Minibinder mutations against a Bacteroidales type I restriction-modification specificity protein

The starting design is an 81-residue minibinder whose three helices sit against a mostly helical site on the target, a Bacteroidales protein containing a type I restriction-modification DNA specificity domain. All structures and changes in binding described here are computed, and none is measured.

Target sequence: MGDIVTITNGNSNVQDAVTQSKDDLYPFFDRSEDIKYLPTFLFDKEAIIYPGEGTEFMPRYFKGKFALHQRCYAIFDFNEIINARFLYFYLKTRNSYFVKNAVGSTVPSLRLDTFQKLKVIIPPTKTQHSVSSCLSSMEQKCNVEKKILHKLLKQKQYLLRQIFI

Starting binder: MEKSPEELAQEVIPELKELAKKLEKKLEKSGGDESKEIIESLDEIARAIAILERFGRTGEVTESEFREILEAVISAEARLQ

The predicted pose of the binder on its target:
Amino acid sequence: MGDIVTITNGNSNVQDAVTQSKDDLYPFFDRSEDIKYLPTFLFDKEAIIYPGEGTEFMPRYFKGKFALHQRCYAIFDFNEIINARFLYFYLKTRNSYFVKNAVGSTVPSLRLDTFQKLKVIIPPTKTQHSVSSCLSSMEQKCNVEKKILHKLLKQKQYLLRQIFI
Amino acid sequence: MEKSPEELAQEVIPELKELAKKLEKKLEKSGGDESKEIIESLDEIARAIAILERFGRTGEVTESEFREILEAVISAEARLQ
Repeated sequence: MGDIVTITNGNSNVQDAVTQSKDDLYPFFDRSEDIKYLPTFLFDKEAIIYPGEGTEFMPRYFKGKFALHQRCYAIFDFNEIINARFLYFYLKTRNSYFVKNAVGSTVPSLRLDTFQKLKVIIPPTKTQHSVSSCLSSMEQKCNVEKKILHKLLKQKQYLLRQIFI
Repeated sequence: MEKSPEELAQEVIPELKELAKKLEKKLEKSGGDESKEIIESLDEIARAIAILERFGRTGEVTESEFREILEAVISAEARLQ
């Protein structure tokens, strides 16, 4: 993988980040799933973002200006043989590889060479495009359904609290 | 420019069918554990095509089903290398 992309860690910490998006703030990706915001950015890229520590390692996809925590990785500058969206979906299926190759007993951590050494199956460019376009539509539909369910669960919890005052 | 579920499925299904044809040719020349892996990959492709056909008609797909499509492509490409 290291010969088809660039992989770099971030340089920021969470102490200045805020939880609400405002004008002139940029997304800040840290080890958590929550998106925070900073007034500065490190990257203006199409990127796949990974937590560098944890028990599971799931990628996020982002295109634009963003800041990145020093213990997270950004994957970017995809060469002409690899589609970024296809690689994003491919990497979502490789969590077991990252978990197996993480080092440390207390807080497992990913090393840069773990990303560089990952073998990637690269279909023809046409296949990458057609498959990733289809999977992106499917992922979007699944995410909308999850958001609706989450809203309904929160509404149910609120109504139950009103009953049991 | 956003393509419908039917349009997206119709772009992918022919590619899966082409992978299946290549795997069938390779199966004729294989034996033992390799033959079992190729047959498994062909079964994965058949399931992926069925998922895509339903997605094209209804727009419906589960998260597990969407992952099966990707695994079928990866498996087939790996065995054809």

The binder's Leu8 and Val12 (helix 1) and Phe55 (helix 2) gather around target Cys134. Loop residue Val61 and helix 3 cover target Met138, and helix 3 continues across Leu135, Phe89 and Ile121. Binder Glu15 hydrogen-bonds to target Thr127 and Ser130, while Glu63 and Glu71 form salt bridges with Lys146 and Arg94. Residue numbers above 81 always belong to the target. Each design is made from the baseline, the best design so far, and compared with it.

1. Glu2 to Lys, Val61 to Pro and Phe66 to Tyr. Glu2 has no steady contact, Val61 rests on target Met138, and Phe66 meets Phe89, Leu135, Met138 and Glu139. Introducing these mutations leaves predicted affinity about unchanged, so the baseline stays. Lys2 grazes Gln140 and Pro61 adds Lys141 and Cys142, but Tyr66 loses Phe89 and Glu139. The gains and losses may cancel.

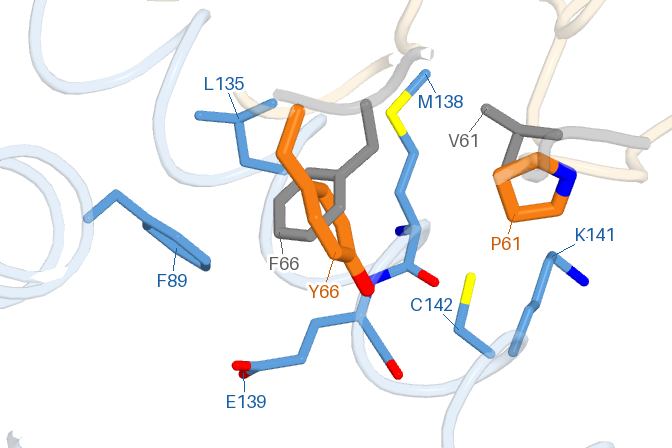
Phe66 to Tyr and Val61 to Pro near target Phe89, Leu135 and Met138, with old side chains gray, new ones orange and target residues blue. These views use one predicted model apiece and draw its polar contacts as dashes; the text goes by what most predictions agree on, which may be fewer bonds.

2. Glu11 to Leu and Val12 to Phe. In helix 1, Glu11 brushes target Ser130, and Val12 nestles against Ser130, Val131 and Cys134. Placed in the baseline, the pair shifts predicted binding sharply for the worse and is dropped. Leu11 makes no steady contact, Phe12 loses Ser130, and Phe55 leaves Cys134. The ring may be too bulky for the space valine fills.

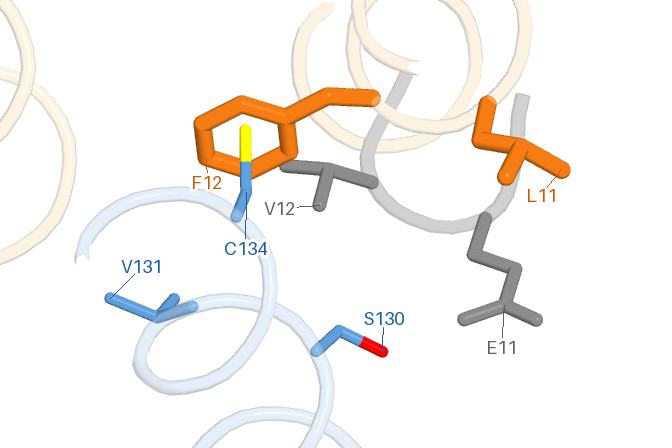
Val12 to Phe and Glu11 to Leu beside target Ser130, Val131 and Cys134.

3. Val61 to Ala and Leu70 to Ala. Val61 touches target Met138, while Leu70 in helix 3 lies against Phe86, Phe89 and Leu135. For this variant predicted affinity falls, and the baseline stands. Ala61 retains Met138, but Ala70 only skims Thr93 and Leu135. Shrinking both side chains may give up too much hydrophobic packing, though their separate effects are unknown.

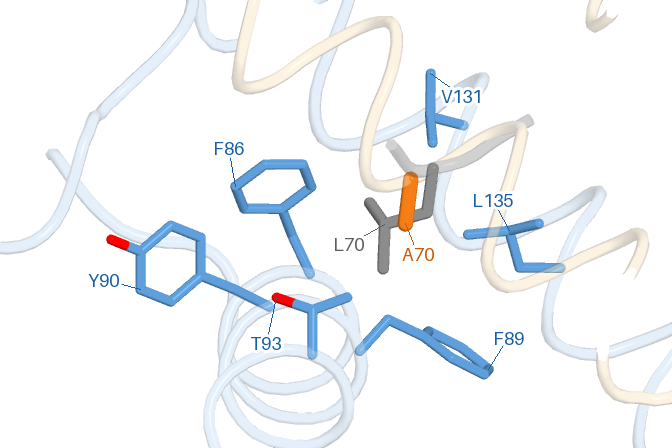
Leu70 to Ala facing target Phe86, Phe89, Thr93 and Leu135.

4. Val61 to Pro and Phe66 to Ile. Both original residues touch target Met138, and Phe66 also reaches Phe89, Leu135 and Glu139. Against the baseline, the variant wins on predicted affinity, and both mutations are carried forward. Pro61 and Ile66 preserve those contacts, and Glu63 settles against Lys146, although Glu71 loses its salt bridge. Proline may stiffen the loop. Design 1 also has Pro61, so isoleucine probably suits this largely nonpolar patch better than tyrosine, with the caveat that Lys2 differs too.

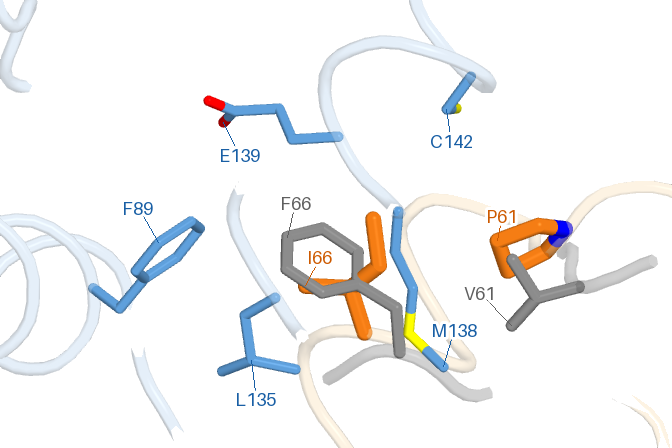
Phe66 to Ile and Val61 to Pro beside target Phe89, Leu135, Met138 and Glu139.

5. Ser4 to Thr, Glu6 to Lys and Arg67 to Leu. The first two have no steady contact, while Arg67 in helix 3 leans on target Thr93 and hydrogen-bonds to its backbone. Given these mutations, the variant is expected to roughly equal the baseline in binding, and it is not kept. Thr4 and Lys6 stay clear of the target, and Leu67 only brushes Thr93. The lost hydrogen bond appears dispensable.

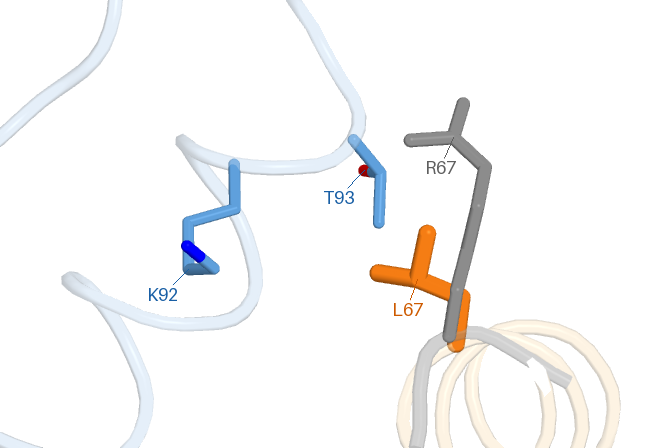
Arg67 to Leu near target Lys92 and Thr93.

6. Glu15 to Ser, Pro61 to Met and Ala78 to Met. Glu15 hydrogen-bonds to target Thr127 and Ser130, Pro61 covers Met138, and Ala78 in helix 3 meets Ile121. The predicted change in binding is a large decrease, so none is retained. The methionines keep the old partners, but Ser15 makes neither hydrogen bond and Val12 leaves Cys134. Shortening residue 15 may loosen helix 1, and replacing proline may relax the loop.

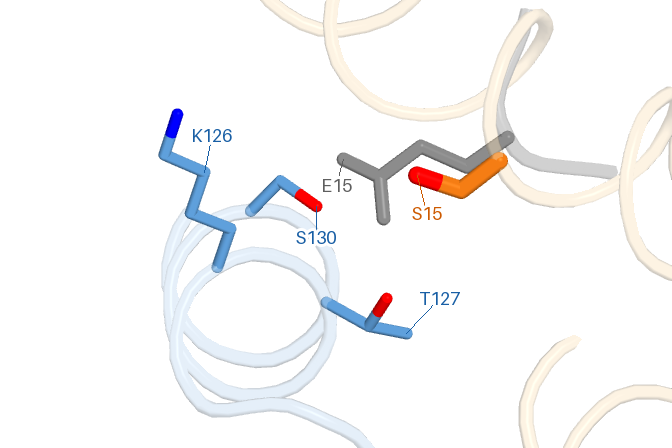
Glu15 to Ser opposite target Lys126, Thr127 and Ser130.

7. Val12 to Ala, Ile69 to Gln and Glu77 to Lys. Val12 contacts target Ser130, Val131 and Cys134. In helix 3, Ile69 meets Leu135 and Met138, and Glu77 meets Pro123. Introducing the three greatly decreases predicted affinity, and the baseline remains. The variant cannot be placed reliably on the target, so its contacts are unknown. A gap at 12 and a polar amide at 69 could both weaken the hydrophobic center.

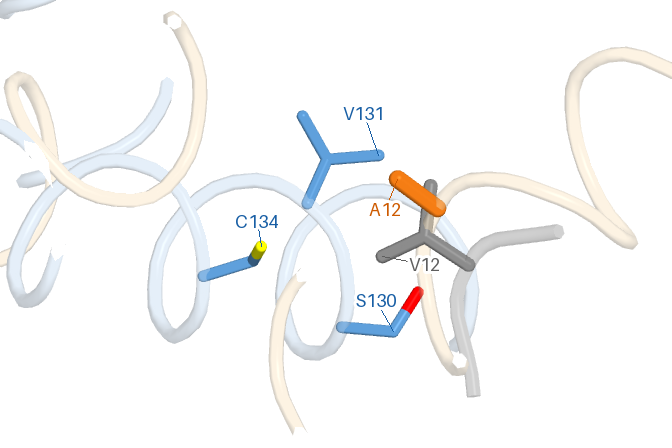
Val12 to Ala, overlaid on the baseline's pose, with target Ser130, Val131 and Cys134.

8. Glu63 to Val, Ala78 to Leu and Gln81 to Asn. Glu63, early in helix 3, pairs with target Lys146, while Ala78 rests on Ile121 and the terminal Gln81 grazes it. In the baseline, these mutations shift modelled binding very unfavorably and are discarded. Leu78 still meets Ile121, but Val63 and Asn81 have no steady partner. Losing the salt bridge is a plausible cause, as is crowding at 78.

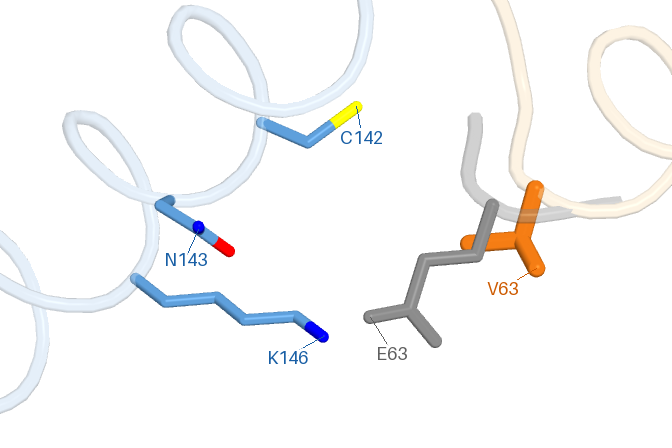
Glu63 to Val near target Cys142, Asn143 and Lys146.

9. Phe55 to Arg and Glu71 to Asn. Phe55 spans target Cys134, Ser137, Met138 and Lys141, while Glu71 lightly touches Thr93. For this variant predicted affinity falls steeply, and the baseline holds. Neither new residue keeps a steady contact. Arginine probably makes a poor substitute for a ring on this partly hydrophobic surface, especially near the like charge of Lys141.

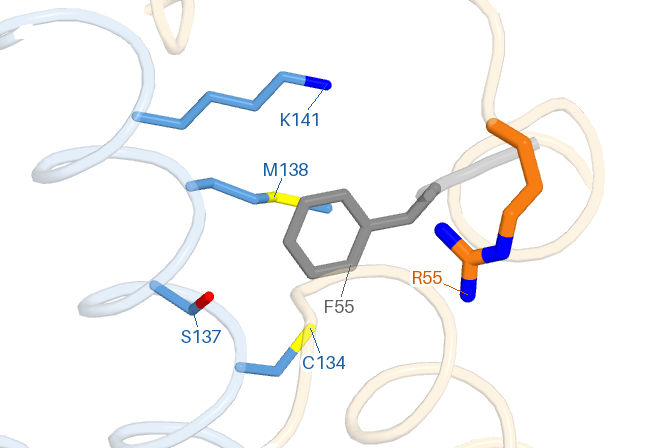
Phe55 to Arg beside target Cys134, Ser137, Met138 and Lys141.

10. Leu8 to Asn and Val73 to Phe. Leu8 lies on target Ser133 and Cys134, and Val73 in helix 3 skims Pro123, Thr127 and Val131. Against the baseline, the variant loses heavily on predicted affinity and is set aside. Asn8 keeps its neighbors and hydrogen-bonds to Ser137, and Phe73 presses on Thr127 and Val131. However, Val12 leaves Val131 and Phe55 leaves Cys134, suggesting that the new contacts come at the cost of existing packing.

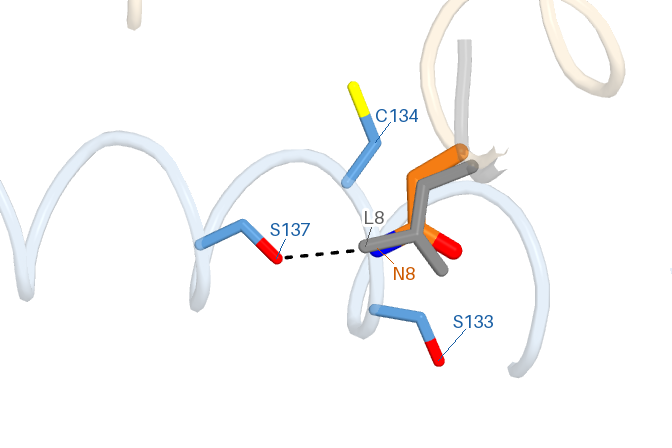
Leu8 to Asn beside target Ser133, Cys134 and Ser137.

11. Leu8 to Asp, Ala9 to Leu and Glu77 to Leu. Leu8 covers target Ser133 and Cys134, Ala9 grazes Cys134, and Glu77 touches Pro123. The variant is expected to fall far short of the baseline in binding, so it is dropped. Asp8 hydrogen-bonds to Ser133 and Ser137, Leu9 has no steady contact, and Leu77 adds Ile121. Phe55 again leaves Cys134. As with asparagine, hydrogen bonds at 8 may not repay the cost of shielding a polar group from water.

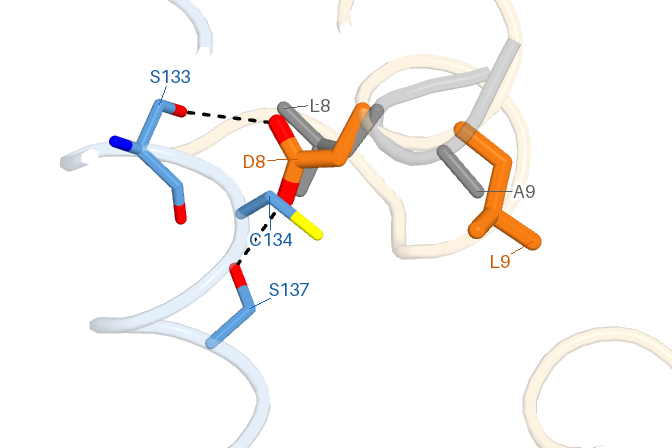
Leu8 to Asp and Ala9 to Leu near target Ser133, Cys134 and Ser137.

12. Leu8 to Met, Pro61 to Tyr and Leu70 to Met. Leu8 touches target Ser133 and Cys134, Pro61 touches Met138, and Leu70 meets Phe86, Phe89, Thr93 and Leu135. The computed change in binding is a decrease, and the baseline stays. Met8 trades Ser133 for Ser137, Tyr61 hydrogen-bonds to the backbone at Met138 and Cys142, and Met70 adds Tyr90. These contacts do not readily explain the result, though more flexible replacements may carry a cost.

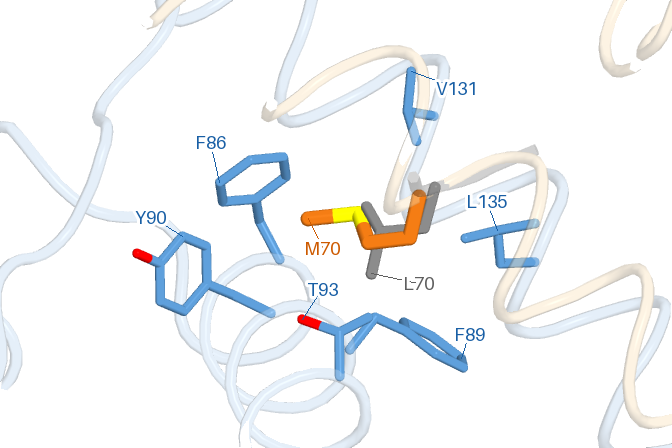
Leu70 to Met among target Phe86, Phe89, Tyr90, Thr93 and Leu135.

13. Phe55 to Tyr, Arg67 to Leu and Leu70 to Ala. Phe55 lies across target Cys134, Ser137, Met138 and Lys141, Arg67 bonds to the Thr93 backbone, and Leu70 contacts Phe86, Phe89, Thr93 and Leu135. Introducing these mutations increases predicted affinity, and all three enter the baseline. Tyr55 keeps Cys134 and Met138 while hydrogen-bonding to Ser137, and Leu67 leans on Lys92. Ala70 makes only light contact, but Val73 gains Val131 and Ile74 gains Thr93, so helix 3 may settle differently. Tyrosine plausibly helps by adding a polar bond while keeping the ring. No mutation is isolated, however, and Ala70's presence in design 3 suggests that its effect depends on its companions.

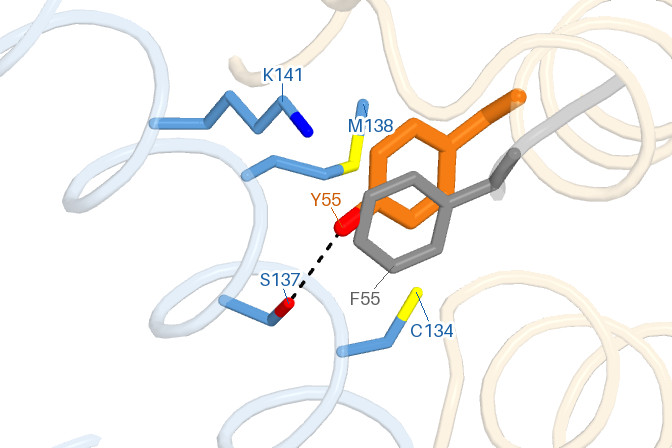
Phe55 to Tyr beside target Cys134, Ser137, Met138 and Lys141.

14. Glu15 to Tyr and Ile51 to Met. Glu15 hydrogen-bonds to target Thr127 and Ser130, and Ile51 in helix 2 grazes Met138. Placed in the baseline, the pair leaves predicted binding about where it was and is not adopted. Met51 has no steady contact, while Tyr15 lies against Thr127 and Val131. Its ring may make up for the lost hydrogen bonds in a way that the small serine of design 6 cannot.

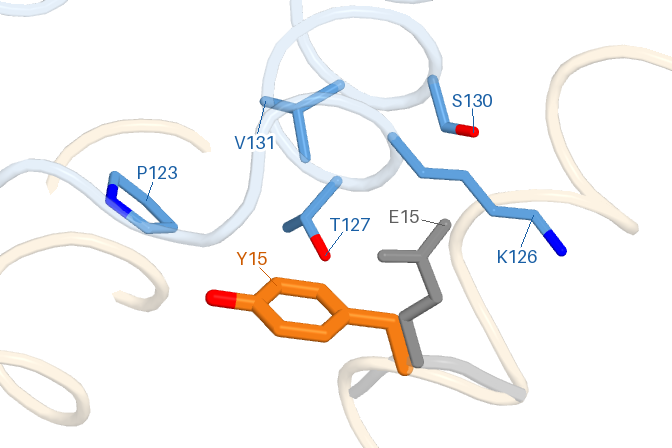
Glu15 to Tyr near target Thr127, Ser130 and Val131.

15. Ala9 to Val, Pro61 to Leu and Glu63 to Tyr. Ala9 brushes target Cys134, Pro61 now meets Met138, Lys141 and Cys142, and Glu63 touches Cys142 and pairs with Lys146. For this variant predicted affinity falls, leaving the baseline in place. Val9 has no steady contact, Leu61 loses Lys141, and Tyr63 hydrogen-bonds to Lys92 and Glu139. Those bonds may not offset losing the salt bridge and Tyr55's hold on Cys134 and Ser137.

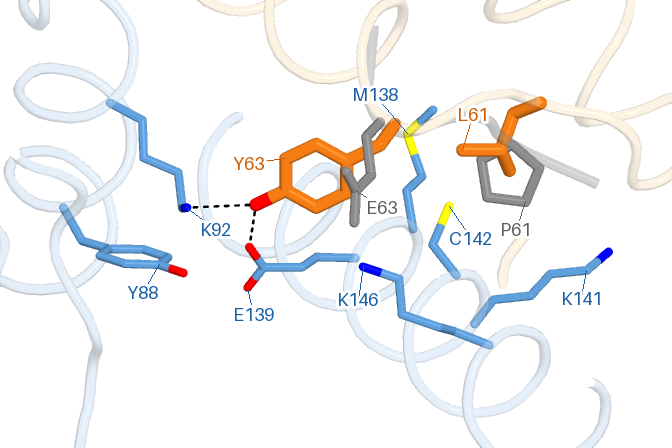
Glu63 to Tyr and Pro61 to Leu near target Lys92, Met138, Glu139 and Lys146.

16. Val12 to Met, Glu15 to Tyr and Tyr55 to Leu. Val12 meets target Ser130, Val131 and Cys134, Glu15 bonds to Thr127 and Ser130, and Tyr55 contacts Cys134, Ser137 and Met138. Against the baseline, the variant loses by a wide margin on predicted affinity and is discarded. Met12 loses Ser130, Tyr15 again meets Thr127 and Val131, and Leu55 retains only Met138. Binder Glu60 also nears the like-charged target Glu145. Since design 14 tolerates Tyr15, the changes at 12 and 55 are the likelier causes.

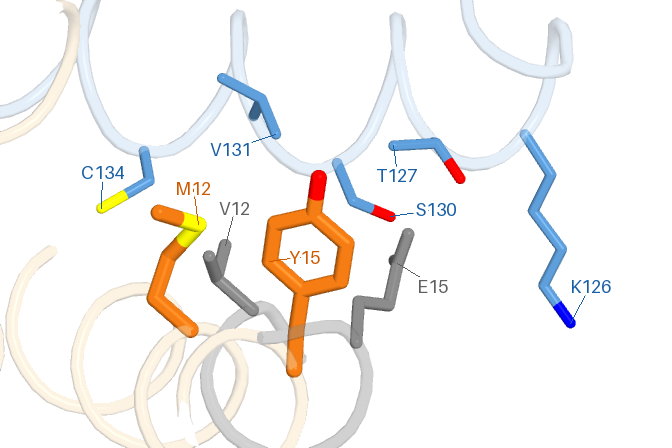
Val12 to Met and Glu15 to Tyr beside target Thr127, Ser130, Val131 and Cys134.

17. Ala9 to Met and Leu52 to Phe. Ala9 in helix 1 and Leu52 in helix 2 both lightly touch target Cys134. The variant is expected to fall short of the baseline in binding and is not kept. Met9 has no steady contact, and Phe52 moves onto Cys134 as Tyr55 loses both that residue and its Ser137 hydrogen bond. The extra bulk may push the tyrosine aside.

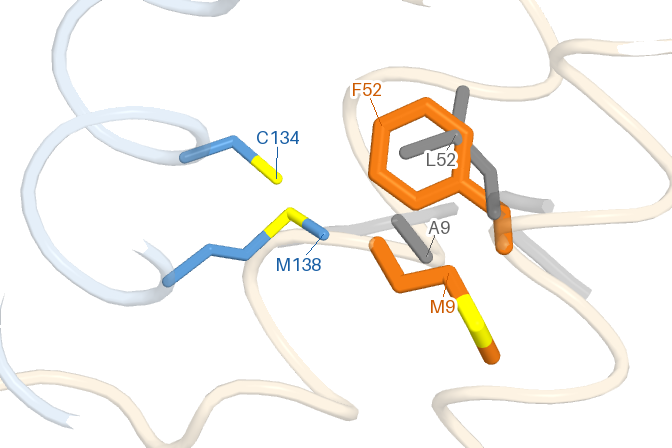
Leu52 to Phe and Ala9 to Met near target Cys134 and Met138.

18. Glu37 to Asn and Glu53 to Lys. Both sit in helix 2 without steady target contact. The predicted change in binding is essentially none, and the baseline stays. Neither replacement engages the target, which probably explains why altering their charge matters so little.

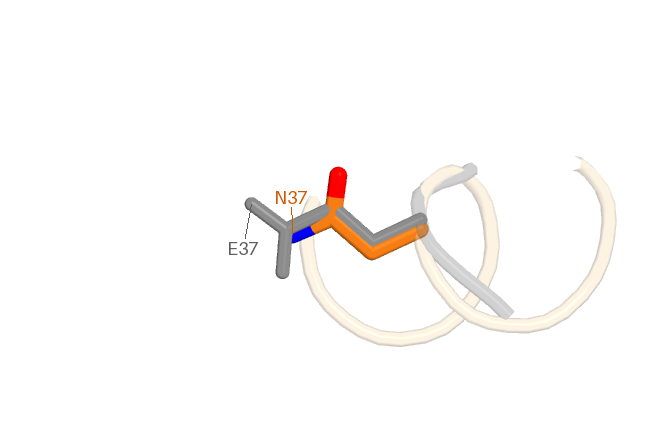
Glu37 to Asn, with no target residue close enough to draw.

Design 13 is the overall best, with a confidently modelled interface and better predicted binding than the start. It carries Phe55 to Tyr, Val61 to Pro, Phe66 to Ile, Arg67 to Leu and Leu70 to Ala.

Final binder: MEKSPEELAQEVIPELKELAKKLEKKLEKSGGDESKEIIESLDEIARAIAILERYGRTGEPTESEILEIAEAVISAEARLQ

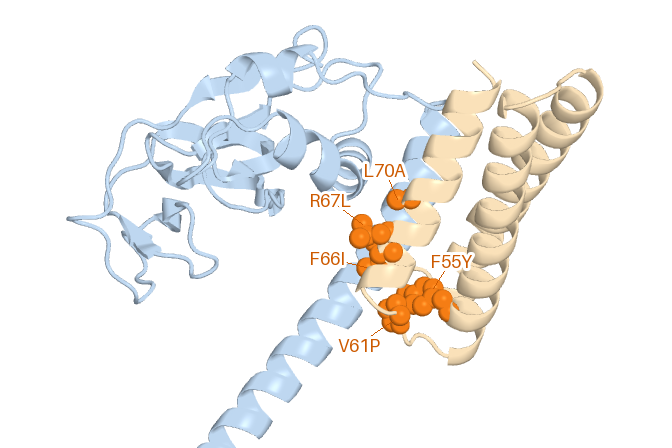
The final complex, with the target pale blue, the binder pale orange and side chains that differ from the start as orange spheres.

The predictions favor closely fitted hydrophobic side chains along the target helix bearing Val131, Cys134, Leu135 and Met138. On the binder, that means Leu8, Val12, Ile66 and Ile69, proline in the loop at 61, and an aromatic ring at 55, with tyrosine also reaching target Ser137. At the edges they favor an acid at 63 for target Lys146, and either glutamate or tyrosine at 15 for Thr127. Ile74 covers target Tyr90 and Ile121, and position 70 can be small in the right company.

Because mutations come in groups, each preference is an inference. The predictions disfavor polar residues at 8 or 69, arginine at 55, resizing Val12, and extra bulk at 9, 52, 73 or 78. Above all, they weigh against new contacts that displace the packing around target Cys134.